A lone tyrosine, set in a loop beside a phenylalanine, stood out on the largely helical site considered here. The site belonged to HPr from Halanaerobiaceae, a phosphocarrier protein of bacterial sugar uptake, and the binder was a nanobody of 115 residues.

The target sequence was: MKHLQQQVVEIRNKTGIHARSASTLVQKANSFYSEISLVYEGKEADAKSILAVMSLGIDYGREVVVKAEGEDEEFAIKTLTEFINDLEDGE

The starting binder was: QVQLQESGGGLVQAGGSLRLSCAVSGISMWKLDMYWYRQAPGKQRELVAIITKYNKQIYADSAKGRFTISRDNTKNTVYLQMDNLKPEDTAVYYCNAALGARDYWGQGTQVTVSS

Here is the predicted structure of the unmutated complex.
């Protein structure tokens, strides 16, 4: 039986996940042992790759799925979800 | 302009305790999510604990029950109390602050736990 491995997160900040926020998200994702991916509008990207994450073009008012599988998957999901939820407008 | 400075590291015997501090300057800490990371030689940097700007604490499994993260916004300082230390806790510990997408790092403090 698998643990909780994914969480849907709504993008509430007006700028979405852009170059600076994407860079920070990738840096935090790289601190986990789990495999981590983002699913956005049918596309899946390795959350540990800046190029992959930036290619998604994650934008305001849409949803992203954060997926994690590995020994620290629950901690990874909670951390990255909190990061995305704490993004503020004008970043 | 924003600086994070860790202190409190050192050599301690297994079973012992250390309290790490991270002093934040150049920005008031009340808006910041604060993180402690660690990195052992030859290992990837790993997140240990988080305390959000709303004072919510989140821990890695390796830290639960032994480590306590706390903050004092009036002193612009975050702490990591580490109890029942094990040799596996040996690492450079880094303080990290986040303000939304903005990300600030300290230079690290060495913690060495001898058996």
């Amino acid at each position: 039986m698998k643990h909780l491995q994914q969480q849907v997160v709504e993008i509430r900040n007006k700028t979405g996940i852009h170059a600076r926020s994407a860079s920070t998200l990738v840096q935090k994702a790289n601190s986990f042992y789990s495999e981590i991916s983002l699913v956005y509008e049918g596309k899946e990207a390795d959350a540990k790759s800046i190029l992959a994450v930036m290619s998604l073009g994650i934008d305001y008012g849409r949803e992203v799925v954060v997926k994690a599988e590995g020994e620290d998957e629950e901690f990874a999901i909670k951390t990255l979800t909190e990061f995305i939820n704490d993004l503020e407008d004008g970043e | 302009q924003v600086q994070l400075q860790e202190s409190g590291g050192g050599l301690v015997q297994a079973g012992g305790s250390l309290r790490l501090s991270c002093a934040v300057s150049g920005i008031s800490m009340w808006k910041l999510d604060m993180y402690w990371y660690r990195q052992a030689p030859g290992k990837q940097r790993e997140l240990v604990a988080i305390i959000t700007k709303y004072n919510k604490q989140i821990y890695a499994d390796s830290a639960k029950g032994r480590f306590t993260i706390s903050r004092d916004n009036t002193k612009n300082t975050v702490y990591l109390q580490m109890d029942n230390l094990k040799p596996e806790d040996t690492a450079v510990y880094y303080c990290n602050a986040a303000l939304g997408a903005r990300d600030y790092w300290g230079q690290g403090t060495q913690v060495t736990v001898s058996s």

Residues were numbered sequentially along each chain, without an antibody numbering scheme. All structures and effects came from comparing computed models of the complex, and none was measured. Each variant was made from the parent sequence, meaning the best design up to that point. The starting binder could not be placed reliably on the target.

Binder tyrosine 59, in CDR2, was changed to isoleucine, and the predicted outcome for binding was a decline. Neither version had a dependable pose, so the loss could not be traced to a contact.

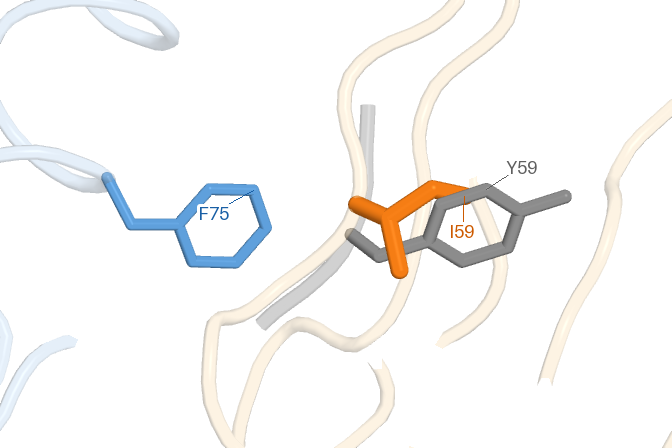
Tyrosine 59 to isoleucine, with the old side chain in gray, the new one in orange and target Phe75 in blue. Throughout, dashed lines are the polar contacts of just the one model drawn; some don't hold up in repeat predictions, and the text doesn't count them.

Computationally, the variant carrying lysine 56 to leucine bound unfavorably compared with the parent sequence. The substitution removed a positive charge from CDR2, but the placement was too uncertain to show whether that charge had a partner.

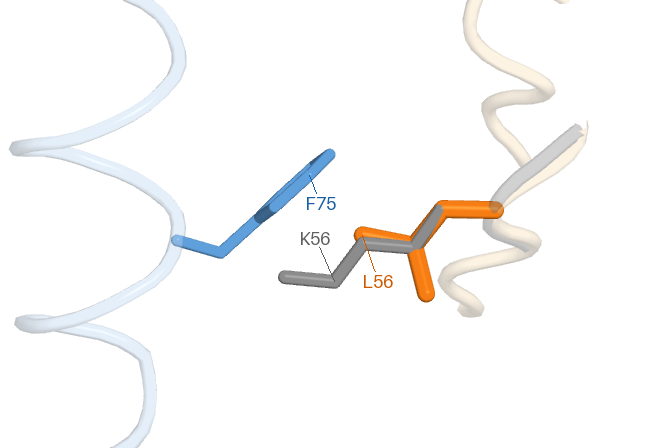
Lysine 56 to leucine with target Phe75, the old binder laid onto the new pose.

With tyrosine 35 to arginine, the binder was expected to bind less tightly. An aromatic ring in CDR1 gave way to a flexible cation, with no trustworthy contacts to explain the result.

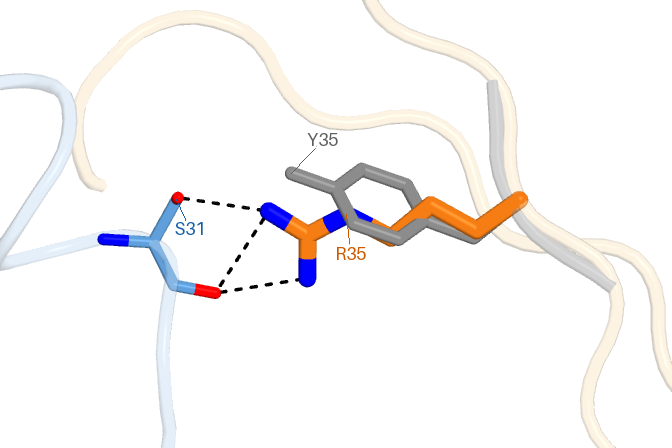
Tyrosine 35 to arginine with target Ser31, the old binder laid onto the new pose.

Changing alanine 101 to glutamate gave a binder predicted to hold the target less strongly. The added negative charge in CDR3 left the pose unsettled and the cause unknown.

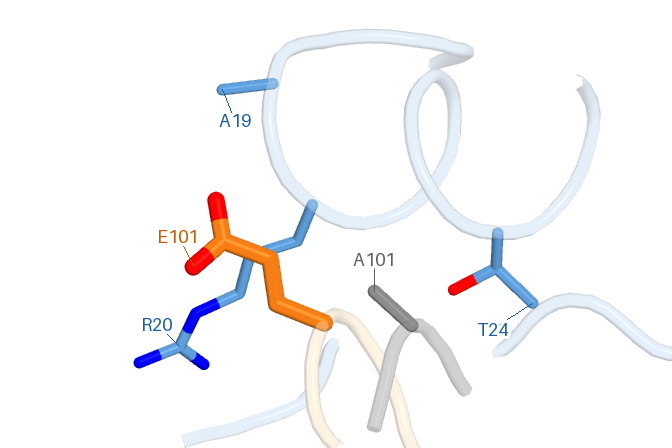
Alanine 101 to glutamate with target Ala19, Arg20 and Thr24, the old binder laid onto the new pose.

The substitution of glycine 100 to lysine was expected to weaken the complex. It gave CDR3 more bulk and less backbone freedom, although the uncertain models could implicate neither.

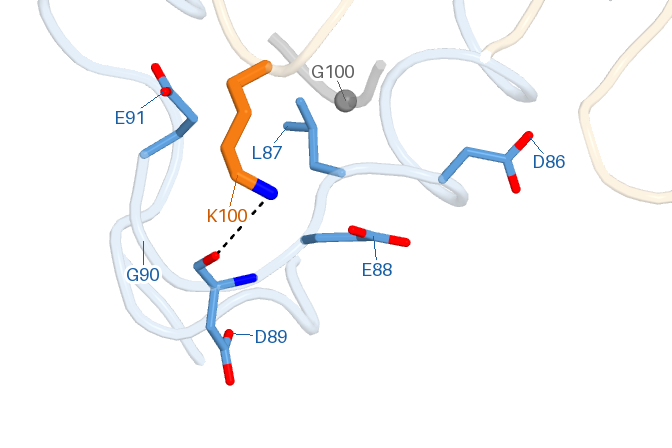
Glycine 100 to lysine, with the target stretch from Asp86 to Glu91.

Tyrosine 59 was then changed to arginine, and predicted binding was about the same. This CDR2 position appeared to tolerate arginine better than isoleucine, but the binder still had no definite placement, and tyrosine was retained.

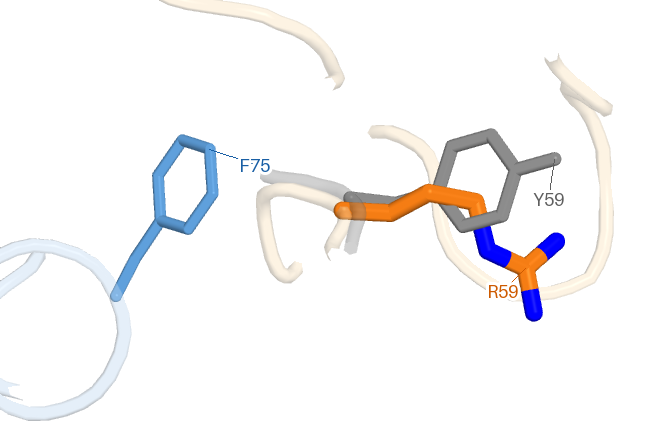
Tyrosine 59 to arginine, with target Phe75.

In the models, the variant carrying asparagine 96 to threonine bound less well than the parent sequence. A branched, hydroxyl-bearing side chain replaced an amide at the base of CDR3, with no reliable pose to interpret.

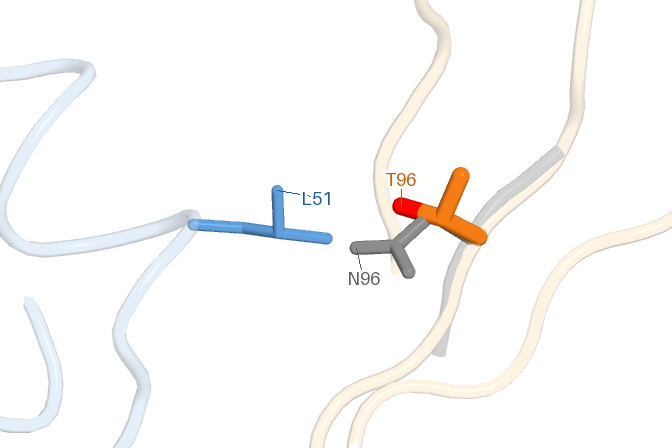
Asparagine 96 to threonine with target Leu51, the old binder laid onto the new pose.

With tyrosine 35 to serine, binding was expected to be looser. Both a small polar residue and a long charged one had now fared worse here, which suggested that the ring was useful, though its contacts remained unresolved.

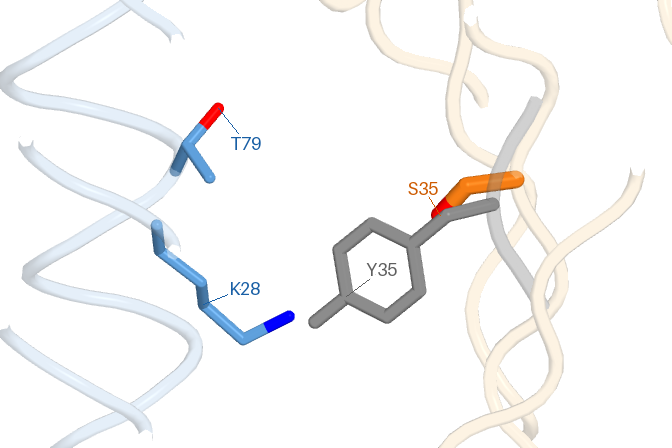
Tyrosine 35 to serine, with target Lys28 and Thr79.

Changing alanine 98 to valine gave a binder predicted to hold the target far more strongly. A well-defined pose emerged, in which Val98 of CDR3 rested against target Phe83. The two added methyl groups probably supplied a hydrophobic anchor that alanine was too small to provide. This variant became the parent sequence.

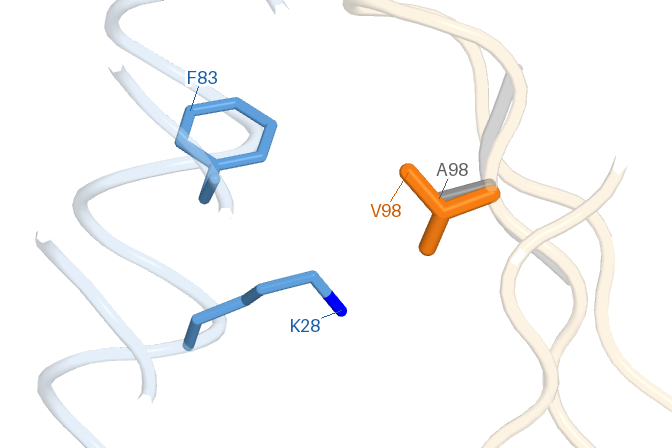
Alanine 98 to valine, with target Lys28 and Phe83.

The substitution of glycine 100 to alanine was expected to weaken the complex greatly. Gly100 had lightly brushed target Phe83, Asp86 and Leu87, whereas alanine only grazed target Glu91. CDR3 may have shifted against the target, but such faint contacts did not account for so large a loss.

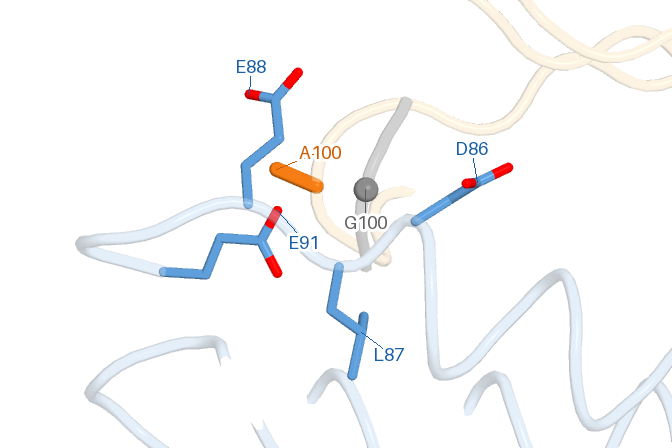
Glycine 100 to alanine, with target Asp86, Leu87, Glu88 and Glu91.

Glycine 100 was next changed to serine, with essentially no change in predicted binding. Serine lay against target Glu88 and formed a hydrogen bond to its backbone. That bond may have repaid a cost of giving up glycine that alanine and lysine did not. Glycine stayed in the parent sequence.

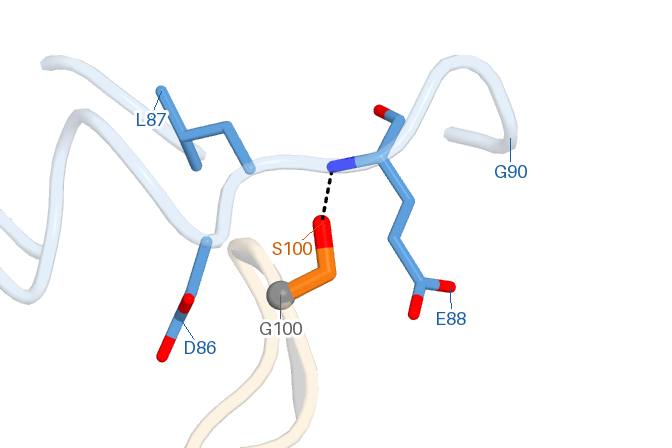
Glycine 100 to serine, with target Asp86, Leu87, Glu88 and Gly90.

Computationally, the variant carrying isoleucine 58 to arginine bound far more favorably than the parent sequence. Ile58, in CDR2, had leaned on target Phe75. Arginine kept that contact, extended along target Lys78 and formed a salt bridge with target Glu82, so its aliphatic stem and charged tip both seemed to suit this helix. Elsewhere, binder Leu47 lost its packing against target Thr79 and gained a backbone-to-backbone hydrogen bond with target Ser31. The substitution was carried forward.

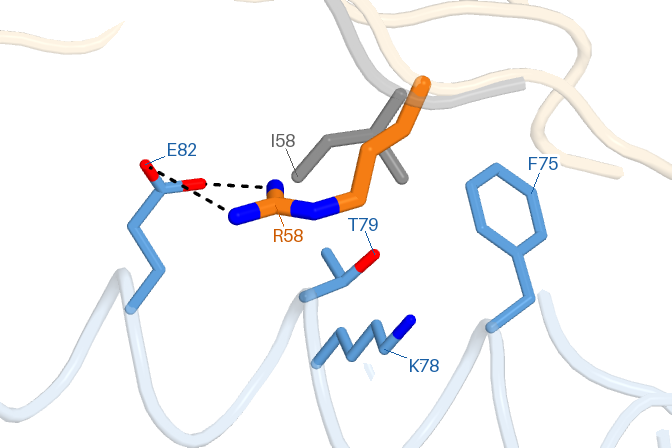
Isoleucine 58 to arginine, with target Phe75, Lys78, Thr79 and Glu82.

With aspartate 33 to lysine, the binder was expected to bind less tightly. Asp33, in CDR1, had sat near the like charge of target Asp86, and lysine replaced this with salt bridges to target Glu82 and Asp86. However, binder Lys53 lost its own bridge to Asp86. Competition between the two lysines may have outweighed the new pairings.

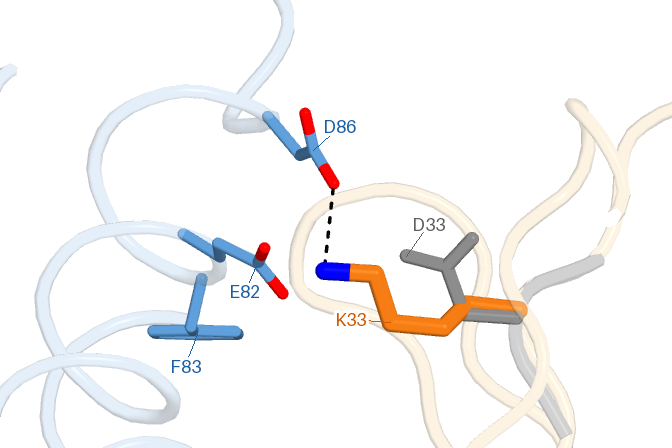
Aspartate 33 to lysine, with target Glu82, Phe83 and Asp86.

Changing valine 98 to leucine gave a binder predicted to hold the target far less strongly. Valine had fitted against target Phe83, but with leucine the binder could no longer be placed with confidence. Since alanine had also left the pose undefined, the position appeared to require a particular size and shape as well as hydrophobicity.

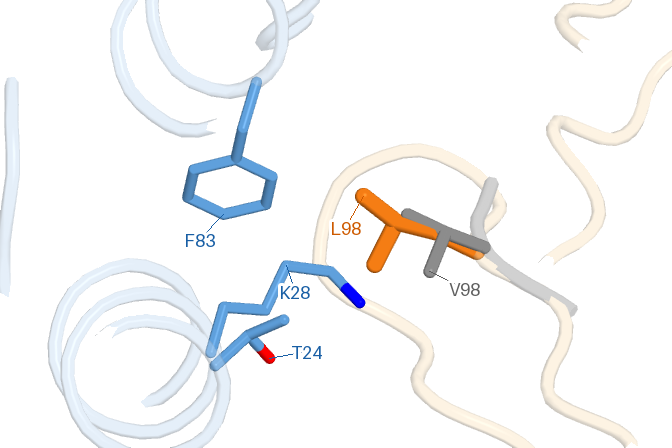
Valine 98 to leucine with target Thr24, Lys28 and Phe83, the variant laid onto the earlier design's pose.

The substitution of tyrosine 59 to asparagine was expected to weaken the complex. Both side chains made only glancing contact with target Phe75, so the contacts offered no explanation.

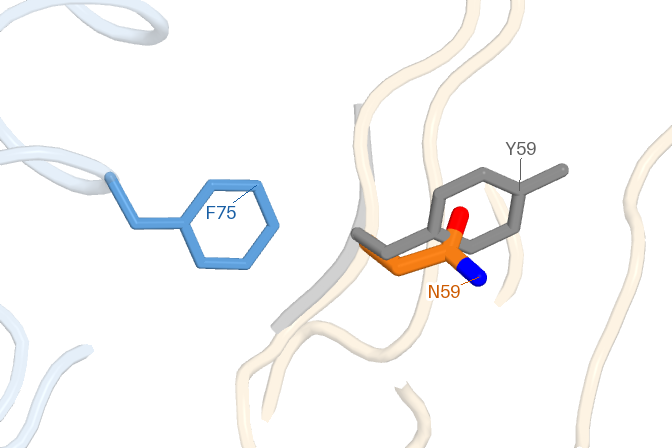
Tyrosine 59 to asparagine, with target Phe75.

Aspartate 33 was changed to threonine, and the predicted outcome for binding was an improvement. Threonine only skimmed target Asp86, and binder Lys53 held a salt bridge with target Asp89. A small neutral residue probably relieved the repulsion between the aspartates without introducing a rival positive charge. This variant became the parent sequence.

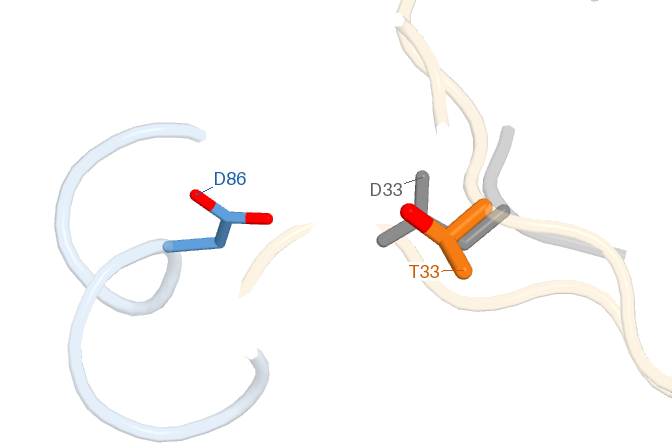
Aspartate 33 to threonine, with target Asp86.

In the models, the variant carrying leucine 99 to arginine bound comparably to the parent sequence. Leu99, in CDR3, had rested on target Asp89, while arginine lay against target Glu88 and formed a salt bridge with it. So near the end of the target chain, an ion pair may have gained little over contact with water. Leucine was retained.

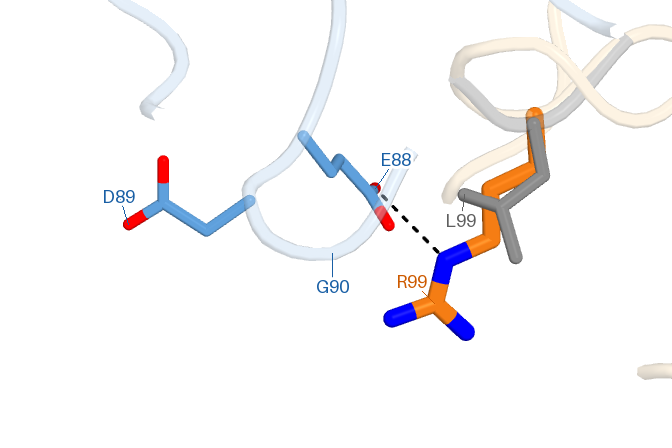
Leucine 99 to arginine, with target Glu88, Asp89 and Gly90.

With threonine 52 to leucine, the binder was expected to bind about as tightly as before. Thr52, in CDR2, had scarcely reached target Glu82, whereas leucine packed against it, as did binder Arg58 in this variant. Extra nonpolar contact with a charged residue apparently offered little, and the substitution was not adopted.

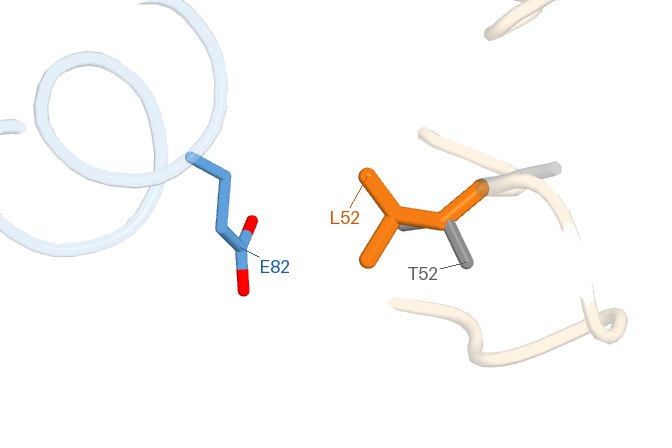
Threonine 52 to leucine, with target Glu82.

The best design overall combined alanine 98 to valine, isoleucine 58 to arginine and aspartate 33 to threonine. It had a confidently modelled interface and was predicted to bind far better than the starting binder.

Its sequence was: QVQLQESGGGLVQAGGSLRLSCAVSGISMWKLTMYWYRQAPGKQRELVAIITKYNKQRYADSAKGRFTISRDNTKNTVYLQMDNLKPEDTAVYYCNAVLGARDYWGQGTQVTVSS

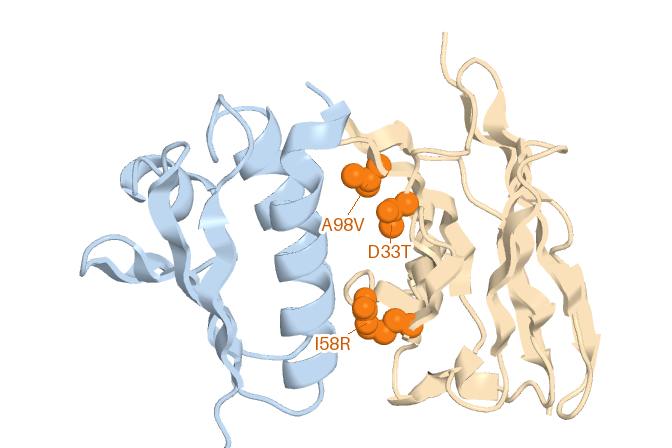
The whole final complex, with the target in pale blue, the binder in pale orange and the side chains that differ from the start as orange spheres.

In this complex, binder Tyr35, Tyr37 and Asn96 gathered around target Lys28, the first by packing and the others by hydrogen bonds. The binder's framework residues Gln44 and Glu46 engaged the target's loop tyrosine, Tyr33, while binder Leu47, Ile50 and Ala60 joined Arg58 around target Phe75. Most of these supporting positions were never varied, so their individual worth remained unknown.

Against this target, the predictions favored a compact, branched hydrophobic residue at binder position 98 to meet target Phe83, a long cation at 58 to span target Phe75 and Glu82, and a small neutral residue at 33 beside target Asp86. They also favored glycine or serine at 100 and, on the weaker evidence of uncertain poses, tyrosine or arginine at 59 and retention of binder Tyr35, Lys56, Asn96 and Ala101. They gave no reward for an added salt bridge at 99 or added packing at 52, and they argued against alanine or leucine at 98, alanine or lysine at 100, and either charge at 33.